# Mutating a minibinder against an oomycete eRF1 domain-containing protein

The target is an eRF1 domain-containing protein from Oomycota.

Target sequence: MKLLKKNISEKDGTGSVSLRAEEPEDMWHVFNLIHKGDTLKTTTVRKVVKEGATGSTSSQRMRMSLALEIDKIDFDPAKCLLRIKGVNVEENPHVRMGASHTTDLELNKDFTLKKNCWDLMSIERIETACNVAKQADVAAVRFHPPSTPS

Starting binder sequence: SLSEREQRERELREAVNEAAEALREGDNEKAEEIMDRILIQFDVDIYQLLILIAIATGGDEKLLKFVMKHLVLDEKDGMAIVRKALKEANQ

Folding the sequences together gives this model.
């Protein structure tokens, strides 16, 4: 998992981290990291209703960022998919405050997770999951150190 | 504060220039990642982002068609916005 940005207040433990799940194992870490009440921000494509110059209505899709306060989390490990249901908590010209929305977290898609309190367990989980580059330590454990059998 | 606004504007400009460079190099996956990062981390919408990239790329239509595809924008609407913005930038 890649840590893209970290902004946690030392004063009260509030803040956000920006992450990218890169491997199937990372999605398991994300599932255990995110909780009901956290805020998740990612990009999504949504249908927006527009009125034309002639008074006719049409719909178009557009990409936007959306910040959801998480209500429900469904993990499908076979698909490496986290389905997040929540309510919009950030002002947006196309999505009203408090509107329900479902979004999916997938591999290689950036997201920002905001918590009211980043406890030690959550911080340690990020450190563990983002140390994939230290898999050299795991490979070093696979070395056979010279030993004399007794 | 004004210092924080100036720093945020500088960071946005740098991110837009990174996207423009990725587009010019044909690194489409990198350009998409940077555009999504801008939408997540800065208070800009798809129209503002299109305008910023249009200015940074000098209005290159091939690059802008890719941008509009990623932002899921209608080409006619997007190009009209771009033409207005580039005309104003040349005044």
């Amino acid at each position: 998992m890649k840590l893209l940005k970290k902004n946690i207040s030392e004063k009260d433990g509030t803040g956000s981290v920006s992450l990218r799940a890169e491997e199937p194992e990372d999605m398991w870490h994300v599932f255990n990291l995110i909780h009901k009440g956290d805020t998740l921000k990612t990009t999504t494509v949504r249908k927006v209703v527009k009125e034309g110059a002639t008074g006719s209505t049409s719909s178009q899709r557009m990409r936007m960022s959306l910040a959801l306060e998480i209500d429900k989390i469904d993990f499908d490990p076979a698909k490496c998919l986290l389905r997040i249901k929540g309510v919009n908590v950030e002002e947006n010209p196309h999505v009203r405050m408090g509107a329900s929305h479902t979004t999916d977290l997938e591999l290689n898609k950036d997201f920002t997770l905001k918590k009211n309190c980043w406890d030690l367990m959550s911080i340690e989980r990020i450190e563990t999951a983002c140390n994939v580059a230290k898999q050299a330590d795991v490979a070093a454990v696979r070395f056979h150190p010279p030993s004399t059998p007794s | 504060s004004l210092s924080e606004r100036e720093q945020r504007e500088r960071e946005l400009r740098e991110a837009v220039n990174e996207a423009a460079e990725a587009l010019r190099e044909g690194d489409n996956e990198k350009a998409e990642e940077i555009m999504d990062r801008i939408l997540i981390q800065f208070d800009v919408d798809i129209y503002q982002l299109l305008i910023l990239i249009a200015i940074a790329t000098g209005g290159d239509e091939k690059l802008l068609k890719f941008v509009m595809k990623h932002l899921v924008l209608d080409e006619k609407d997007g190009m009209a916005i771009v033409r207005k913005a580039l005309k104003e930038a040349n005044q």

Every structure and effect on binding below is a computed prediction, presumably a reasonable guess but never a measurement.

## Step 1: Glu33→Arg and Asp77→Glu

Binder Glu33, in helix 2, forms a salt bridge with target Arg20, while Asp77, in helix 5, has no consistent partner. The double mutant scores far above the start and becomes the working design.

Glu77 now pairs with target Lys50, plausibly thanks to its extra methylene. Arg33 lies against target Arg20 despite their matching charges. The new salt bridge is the easier explanation, but neither mutation is tested alone.

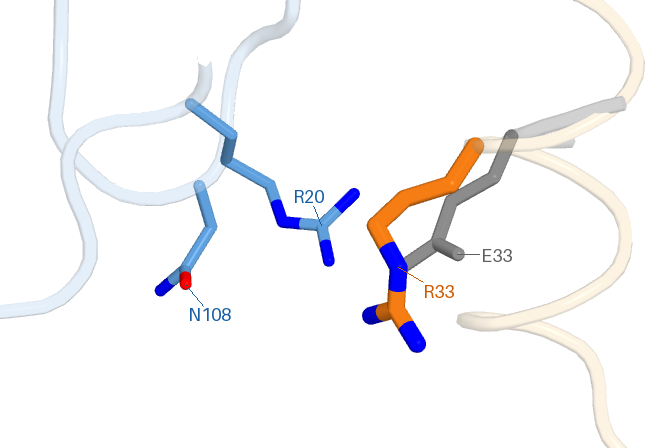
Glu33→Arg beside target Arg20 and Asn108, with the old side chain gray, the new one orange and target residues blue. In every panel, a dashed line is a polar contact in that particular model; a bond that most other predictions lack is treated as absent in the text.

## Step 2: Ile40→Arg and Leu71→Tyr

Ile40, in binder helix 2, nestles among target Lys41, Thr42, Thr43 and Asp110. Leu71, in helix 4, shares a backbone-to-backbone hydrogen bond with target Arg63. Together the mutations score far below the working design.

The binder can no longer be placed reliably. A long, charged arginine may fit poorly beside target Lys41, though the tyrosine could also be responsible.

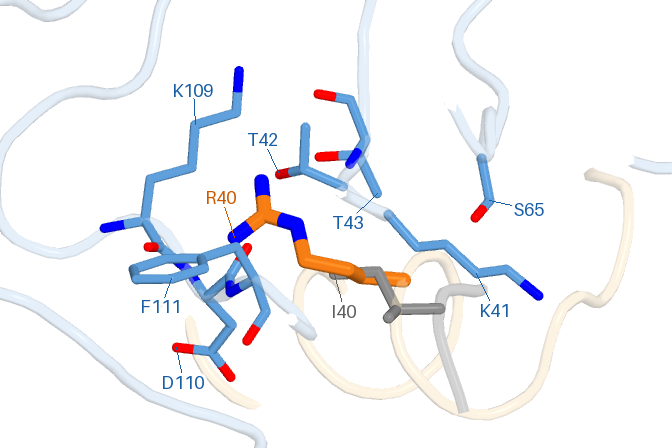
Ile40→Arg overlaid on the earlier pose, near target Lys41, Thr42, Thr43 and Asp110.

## Step 3: Ile40→Ser

This time only binder Ile40 changes, in its niche by target Thr42 and Thr43. Serine is predicted to destabilize the complex greatly.

Ser40 makes a backbone hydrogen bond to target Lys41, but all of the isoleucine's packing is gone. The side chain is probably too short to cover this patch of strand.

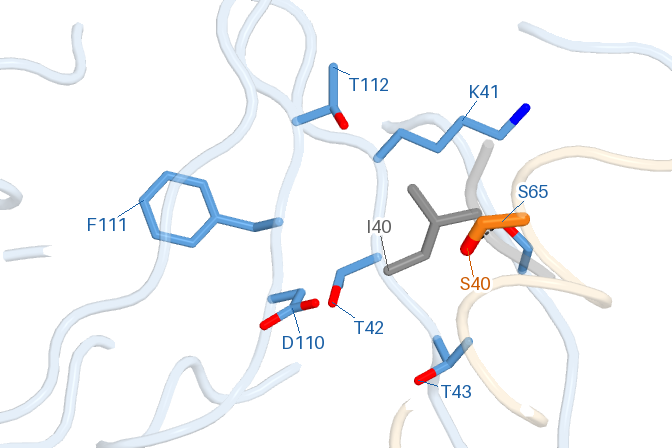
Ile40→Ser among target Lys41, Thr42, Thr43 and Asp110.

## Step 4: Ile46→Ala and His70→Tyr

Ile46, in binder helix 3, rests on target Met62. His70, in helix 4, leans on target Arg63 and makes a backbone hydrogen bond to it. This variant scores above the working design, and both mutations carry forward.

Tyr70 keeps both interactions, while Ala46 only grazes target Arg63. Binder Tyr47 and Leu73 now meet target Met62 as binder Val72 leaves it, and Tyr47 hydrogen-bonds to target Gln60. Alanine may let its neighbors settle closer, or the larger ring may support the arginine better.

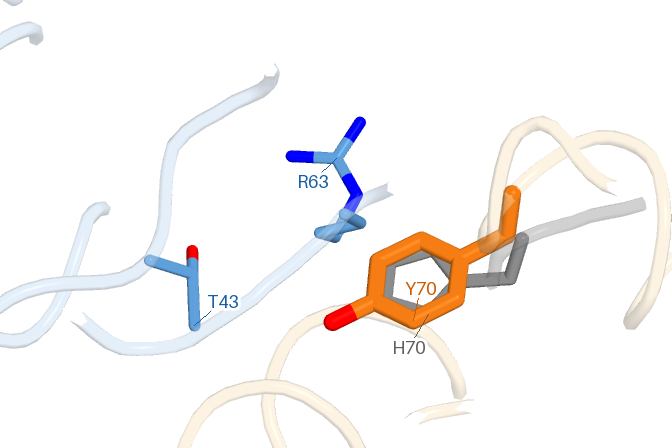
His70→Tyr next to target Thr43 and Arg63.

## Step 5: Glu9→Met and Tyr70→His

Binder Glu9, in helix 1, makes no lasting target contact, whereas Tyr70 lies along target Arg63. The pair is predicted to destabilize the complex.

Neither new residue holds a contact. Binder Arg33 also stops packing against target Arg20, and hydrogen bonds to target Thr43 and Gln60 disappear. This suggests that tyrosine helps seat the binder, although an effect of Met9 cannot be excluded.

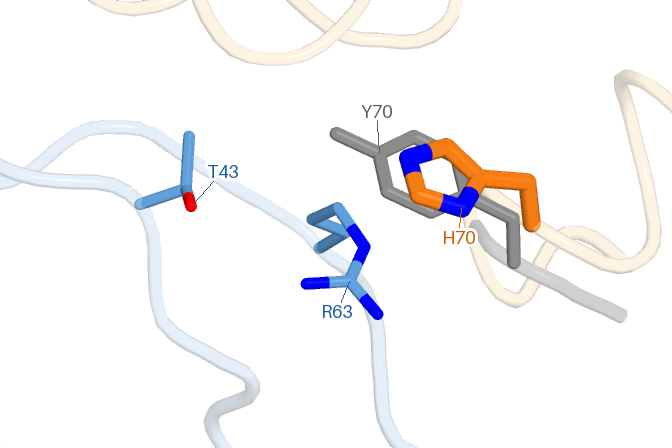
Tyr70→His with target Thr43 and Arg63.

## Step 6: Ile40→Gln

Binder Ile40 touches target Lys41, Thr42, Thr43 and Asp110, with a backbone hydrogen bond to the lysine. Glutamine scores about level with the working design, so isoleucine stays.

Gln40 retains that bond, covers both threonines and hydrogen-bonds to the backbone of target Asp110. Elsewhere, binder Asp45 bonds to target His94, and binder Asp43 parts from target Lys41 and Glu90. A neutral polar side chain apparently works if it is long enough to pack.

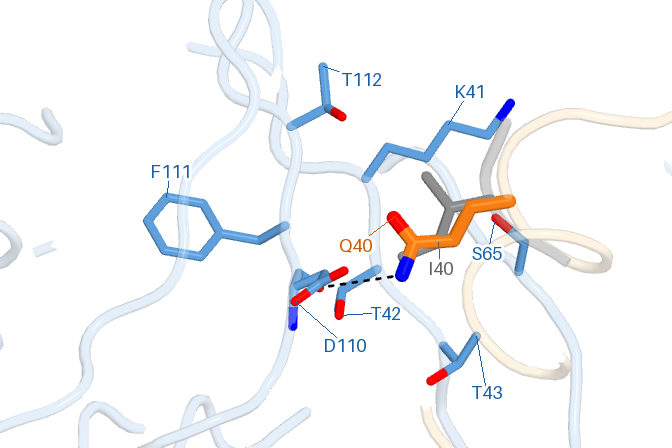
Ile40→Gln against target Lys41, Thr42, Thr43 and Asp110.

## Step 7: Asp43→Asn

In the working design, binder loop residue Asp43 forms a salt bridge with target Lys41 and sits near the like-charged target Glu90. Swapping its acid for an amide is predicted to destabilize the complex severely.

The binder docks differently, with Asn43 just brushing target Arg63. The salt bridge alone is an unconvincing explanation, since step 6 loses it at no net cost. Aspartate may instead help shape the loop or disfavor other poses.

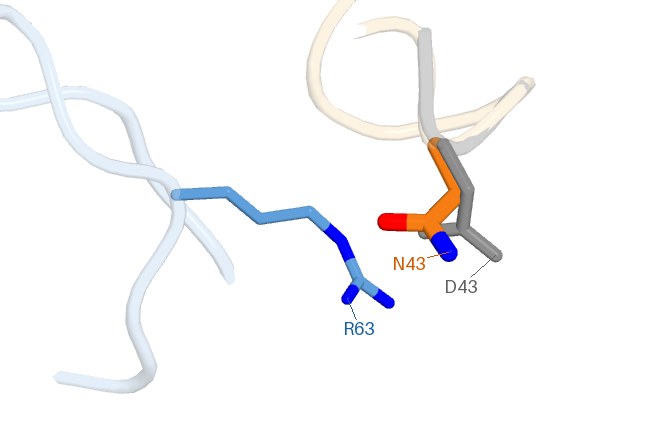
Asp43→Asn near target Arg63, with the old binder overlaid on the new pose.

## Step 8: Asp43→Gln

A longer amide now replaces binder Asp43, the partner of target Lys41. The result scores far below the working design.

The pose again changes, and Gln43 rests against target Arg63. Extra reach does not seem to substitute for the carboxylate.

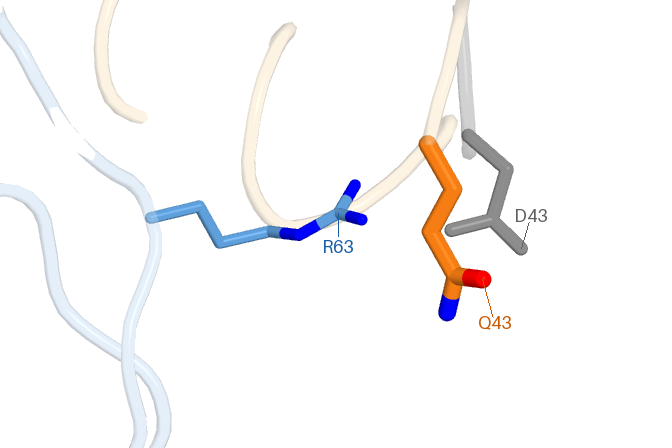
Asp43→Gln beside target Arg63, with the old binder superimposed on the new pose.

## Step 9: Ile40→Asp and Asp43→Trp

Both binder residues contact target Lys41, and Ile40 also covers target Thr42 and Thr43. A large destabilization of the complex is predicted.

Asp40 forms a salt bridge with target Lys41 and a hydrogen bond to target Ser65, but leaves the threonines. Trp43 lies on target Glu91, Asn92 and Pro93. These new contacts presumably fail to repay the lost packing, the removal of Asp43, or both.

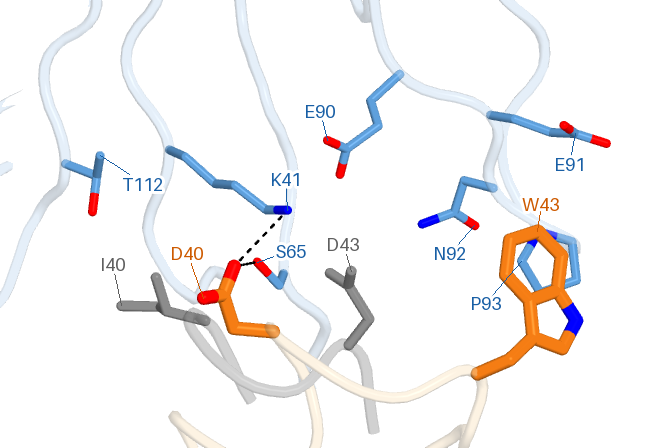
Ile40→Asp and Asp43→Trp with target Lys41, Ser65 and Glu90 through Pro93.

## Step 10: Arg33→Asp and Val72→Glu

Binder Arg33 touches target Arg20, and Val72, in a binder loop, sits against target Val45 and Arg61. With two acids in their place, the variant scores far below the working design.

No dependable pose emerges. Aspartate might be expected to suit Arg20, so a charge beside the nonpolar Val45 is the likelier problem, but the effects are not separated.

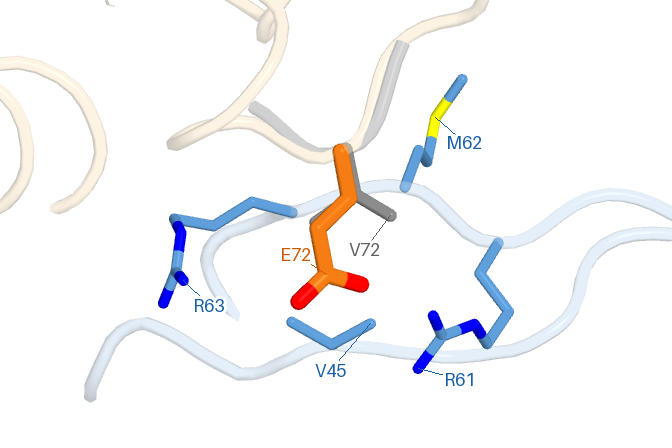
Val72→Glu overlaid on the earlier pose, near target Val45, Arg61, Met62 and Arg63.

## Step 11: Ala46→Trp

Binder Ala46 makes only glancing contact with target Arg63. Tryptophan here is predicted to destabilize the complex sharply.

The docking becomes too uncertain to read contacts from. Since both alanine and isoleucine allow a defined interface, the much larger indole probably exceeds the available room.

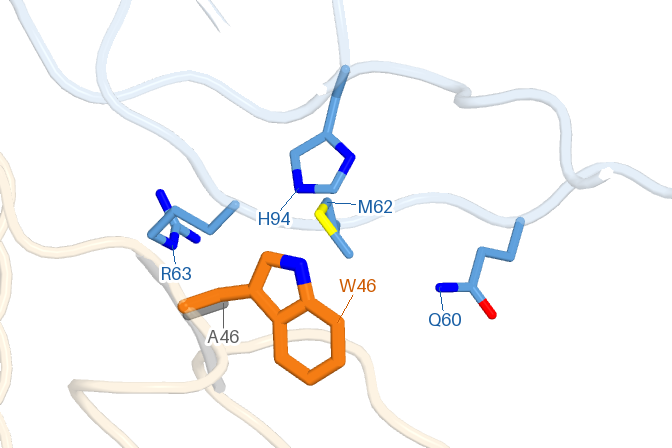
Ala46→Trp placed on the earlier pose, among target Gln60, Met62, Arg63 and His94.

## Step 12: Leu71→Trp and Glu77→Phe

Binder Leu71 bonds to the backbone of target Arg63, and binder Glu77 pairs with target Lys50. The two aromatic replacements score far below the working design.

There is no trustworthy placement to inspect. Phenylalanine cannot form the salt bridge, and tryptophan may disturb the backbone pairing, so either could contribute.

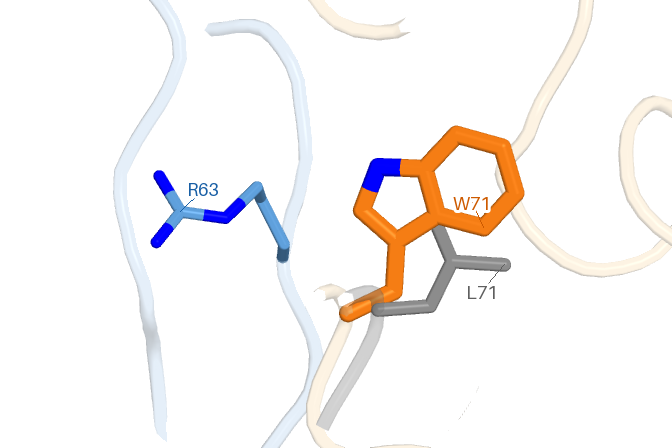
Leu71→Trp with target Arg63.

## Step 13: Tyr70→Phe and Leu71→Val

These neighbors in binder helix 4 both engage target Arg63. The conservative pair of mutations scores below the working design.

Both positions keep their contacts. Binder Ala46 gains target Met62 and binder Tyr47 bonds to target Lys50, while packing against target Arg20 is lost. The contacts do not clearly explain the drop; the missing hydroxyl and valine's weaker helix preference are both candidates.

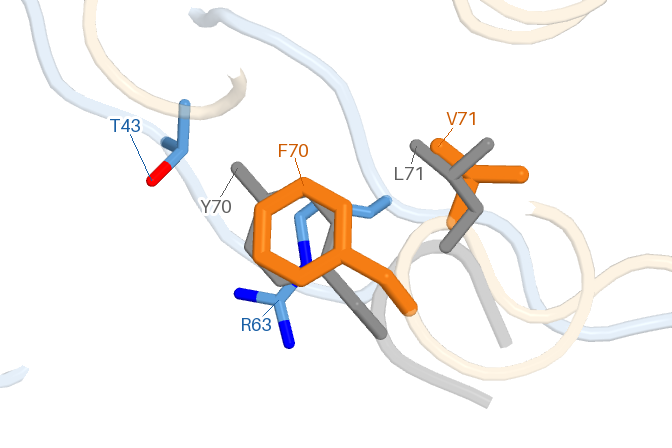
Tyr70→Phe and Leu71→Val beside target Thr43 and Arg63.

## Step 14: Asp43→Gln and Tyr70→His

Binder Asp43 pairs with target Lys41, and binder Tyr70 supports target Arg63. Changing both is predicted to destabilize the complex substantially.

In an altered pose, Gln43 lies against target Arg63 and makes a backbone hydrogen bond to it, while His70 moves to target Arg61. Step 8 shows that Gln43 alone can produce a large predicted loss, and histidine does not rescue it.

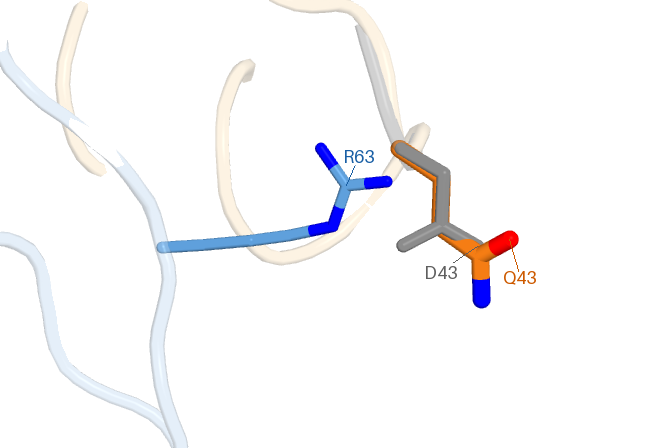
Asp43→Gln at target Arg63, with the old binder aligned to the new pose.

## Step 15: Arg33→Pro and Tyr70→Ile

Binder Arg33 and Tyr70 rest against target Arg20 and Arg63, respectively. This combination scores far below the working design.

Pro33 hardly reaches target Arg20 and Asp110, and Ile70 keeps the backbone hydrogen bond without the packing. New salt bridges from binder Glu32 and Asp36 to target Arg63 do not compensate. Proline may distort helix 2, and isoleucine offers the arginine no flat face.

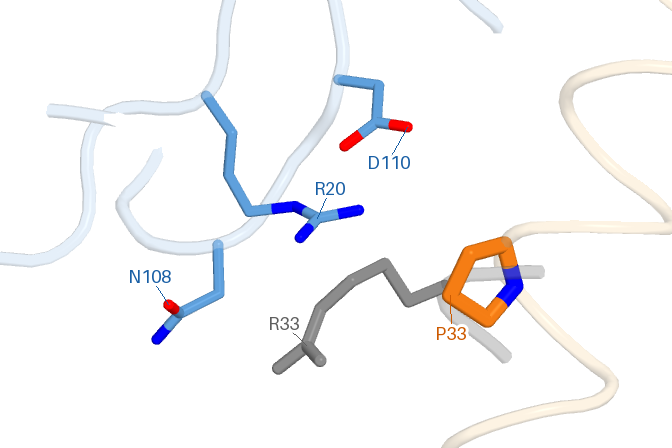
Arg33→Pro near target Arg20, Asn108 and Asp110.

## Step 16: Gln41→Asp

Gln41, in binder helix 2, has no persistent contact with the target. Aspartate is predicted to stabilize the complex and joins the working design.

Asp41 finds no partner either, and binder Asp43 loses both its salt bridge to target Lys41 and its closeness to target Glu90. Direct contacts leave the gain unexplained. Longer-range attraction to this basic surface, or a small shift of the adjoining loop, is possible.

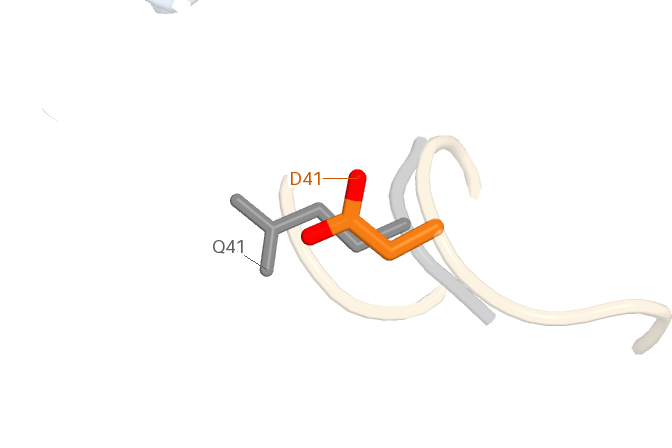
Gln41→Asp, with no target residue near enough to draw.

## Step 17: Arg37→Lys and Leu71→Glu

Arg37, in binder helix 2, hydrogen-bonds to target Ser18 and lies against target Asp110 in a salt bridge. Binder Leu71 makes its backbone bond to target Arg63. The variant scores far below the working design.

Its position on the target is unresolved. Lysine keeps the charge but may not span two partners as a guanidinium group can, and glutamate may be unwelcome in the leucine's place.

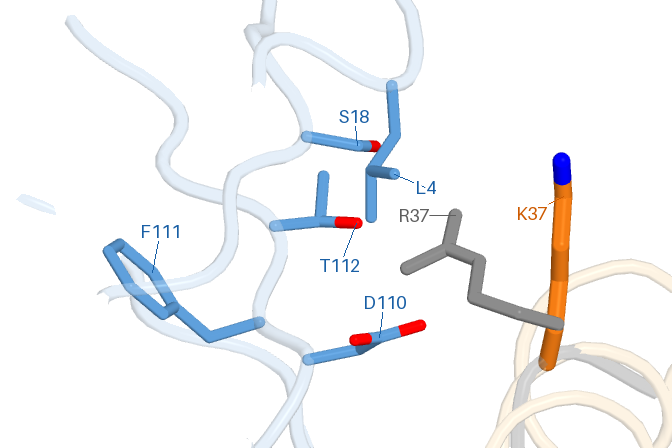
Arg37→Lys overlaid on the earlier pose, near target Leu4, Ser18 and Asp110.

## The best design and what the predictions favor

The design from step 16 is the best and scores far above the start. It carries Glu33→Arg, Gln41→Asp, Ile46→Ala, His70→Tyr and Asp77→Glu, and its interface is confidently predicted.

Final binder sequence: SLSEREQRERELREAVNEAAEALREGDNEKAERIMDRILIDFDVDAYQLLILIAIATGGDEKLLKFVMKYLVLDEKEGMAIVRKALKEANQ

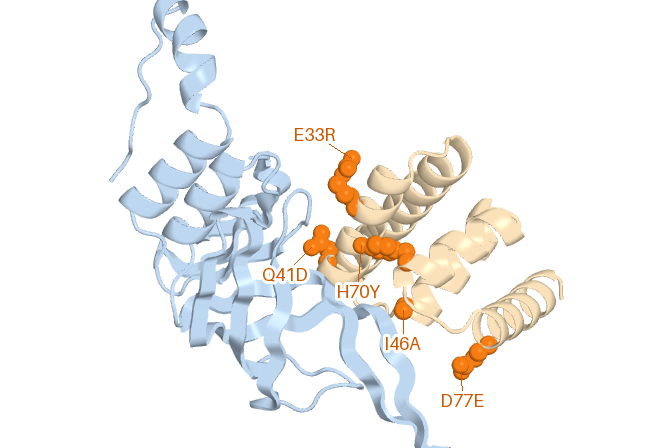
The final complex, with the target pale blue, the binder pale orange and side chains that differ from the start as orange spheres.

The predictions favor a binder that covers the target's exposed strands in two patches. In one, binder Leu39 and Ile40 lie over target Thr43 and its neighbors. Position 40 does best with a medium-sized, uncharged side chain, either isoleucine or glutamine. In the other, binder Tyr70 and the backbone of Leu71 hold target Arg63, while binder Tyr47, Val72 and Leu73 gather around target Met62. Aromatic and aliphatic residues suit this patch, with a small residue at binder position 46 accompanying Tyr70.

Around these patches, the favored design pairs binder Asp36 with target Lys109, binder Arg37 with target Asp110, and binder Glu77 with target Lys50. Aspartate is also preferred at binder positions 41 and 43, although neither has a steady partner in the final complex.

Single mutations argue against serine at binder position 40, an amide at 43 and tryptophan at 46. With less certainty, because they come from paired mutations, the predictions also discourage proline in helix 2, replacing Tyr70 or Leu71, and putting an acid in place of Val72.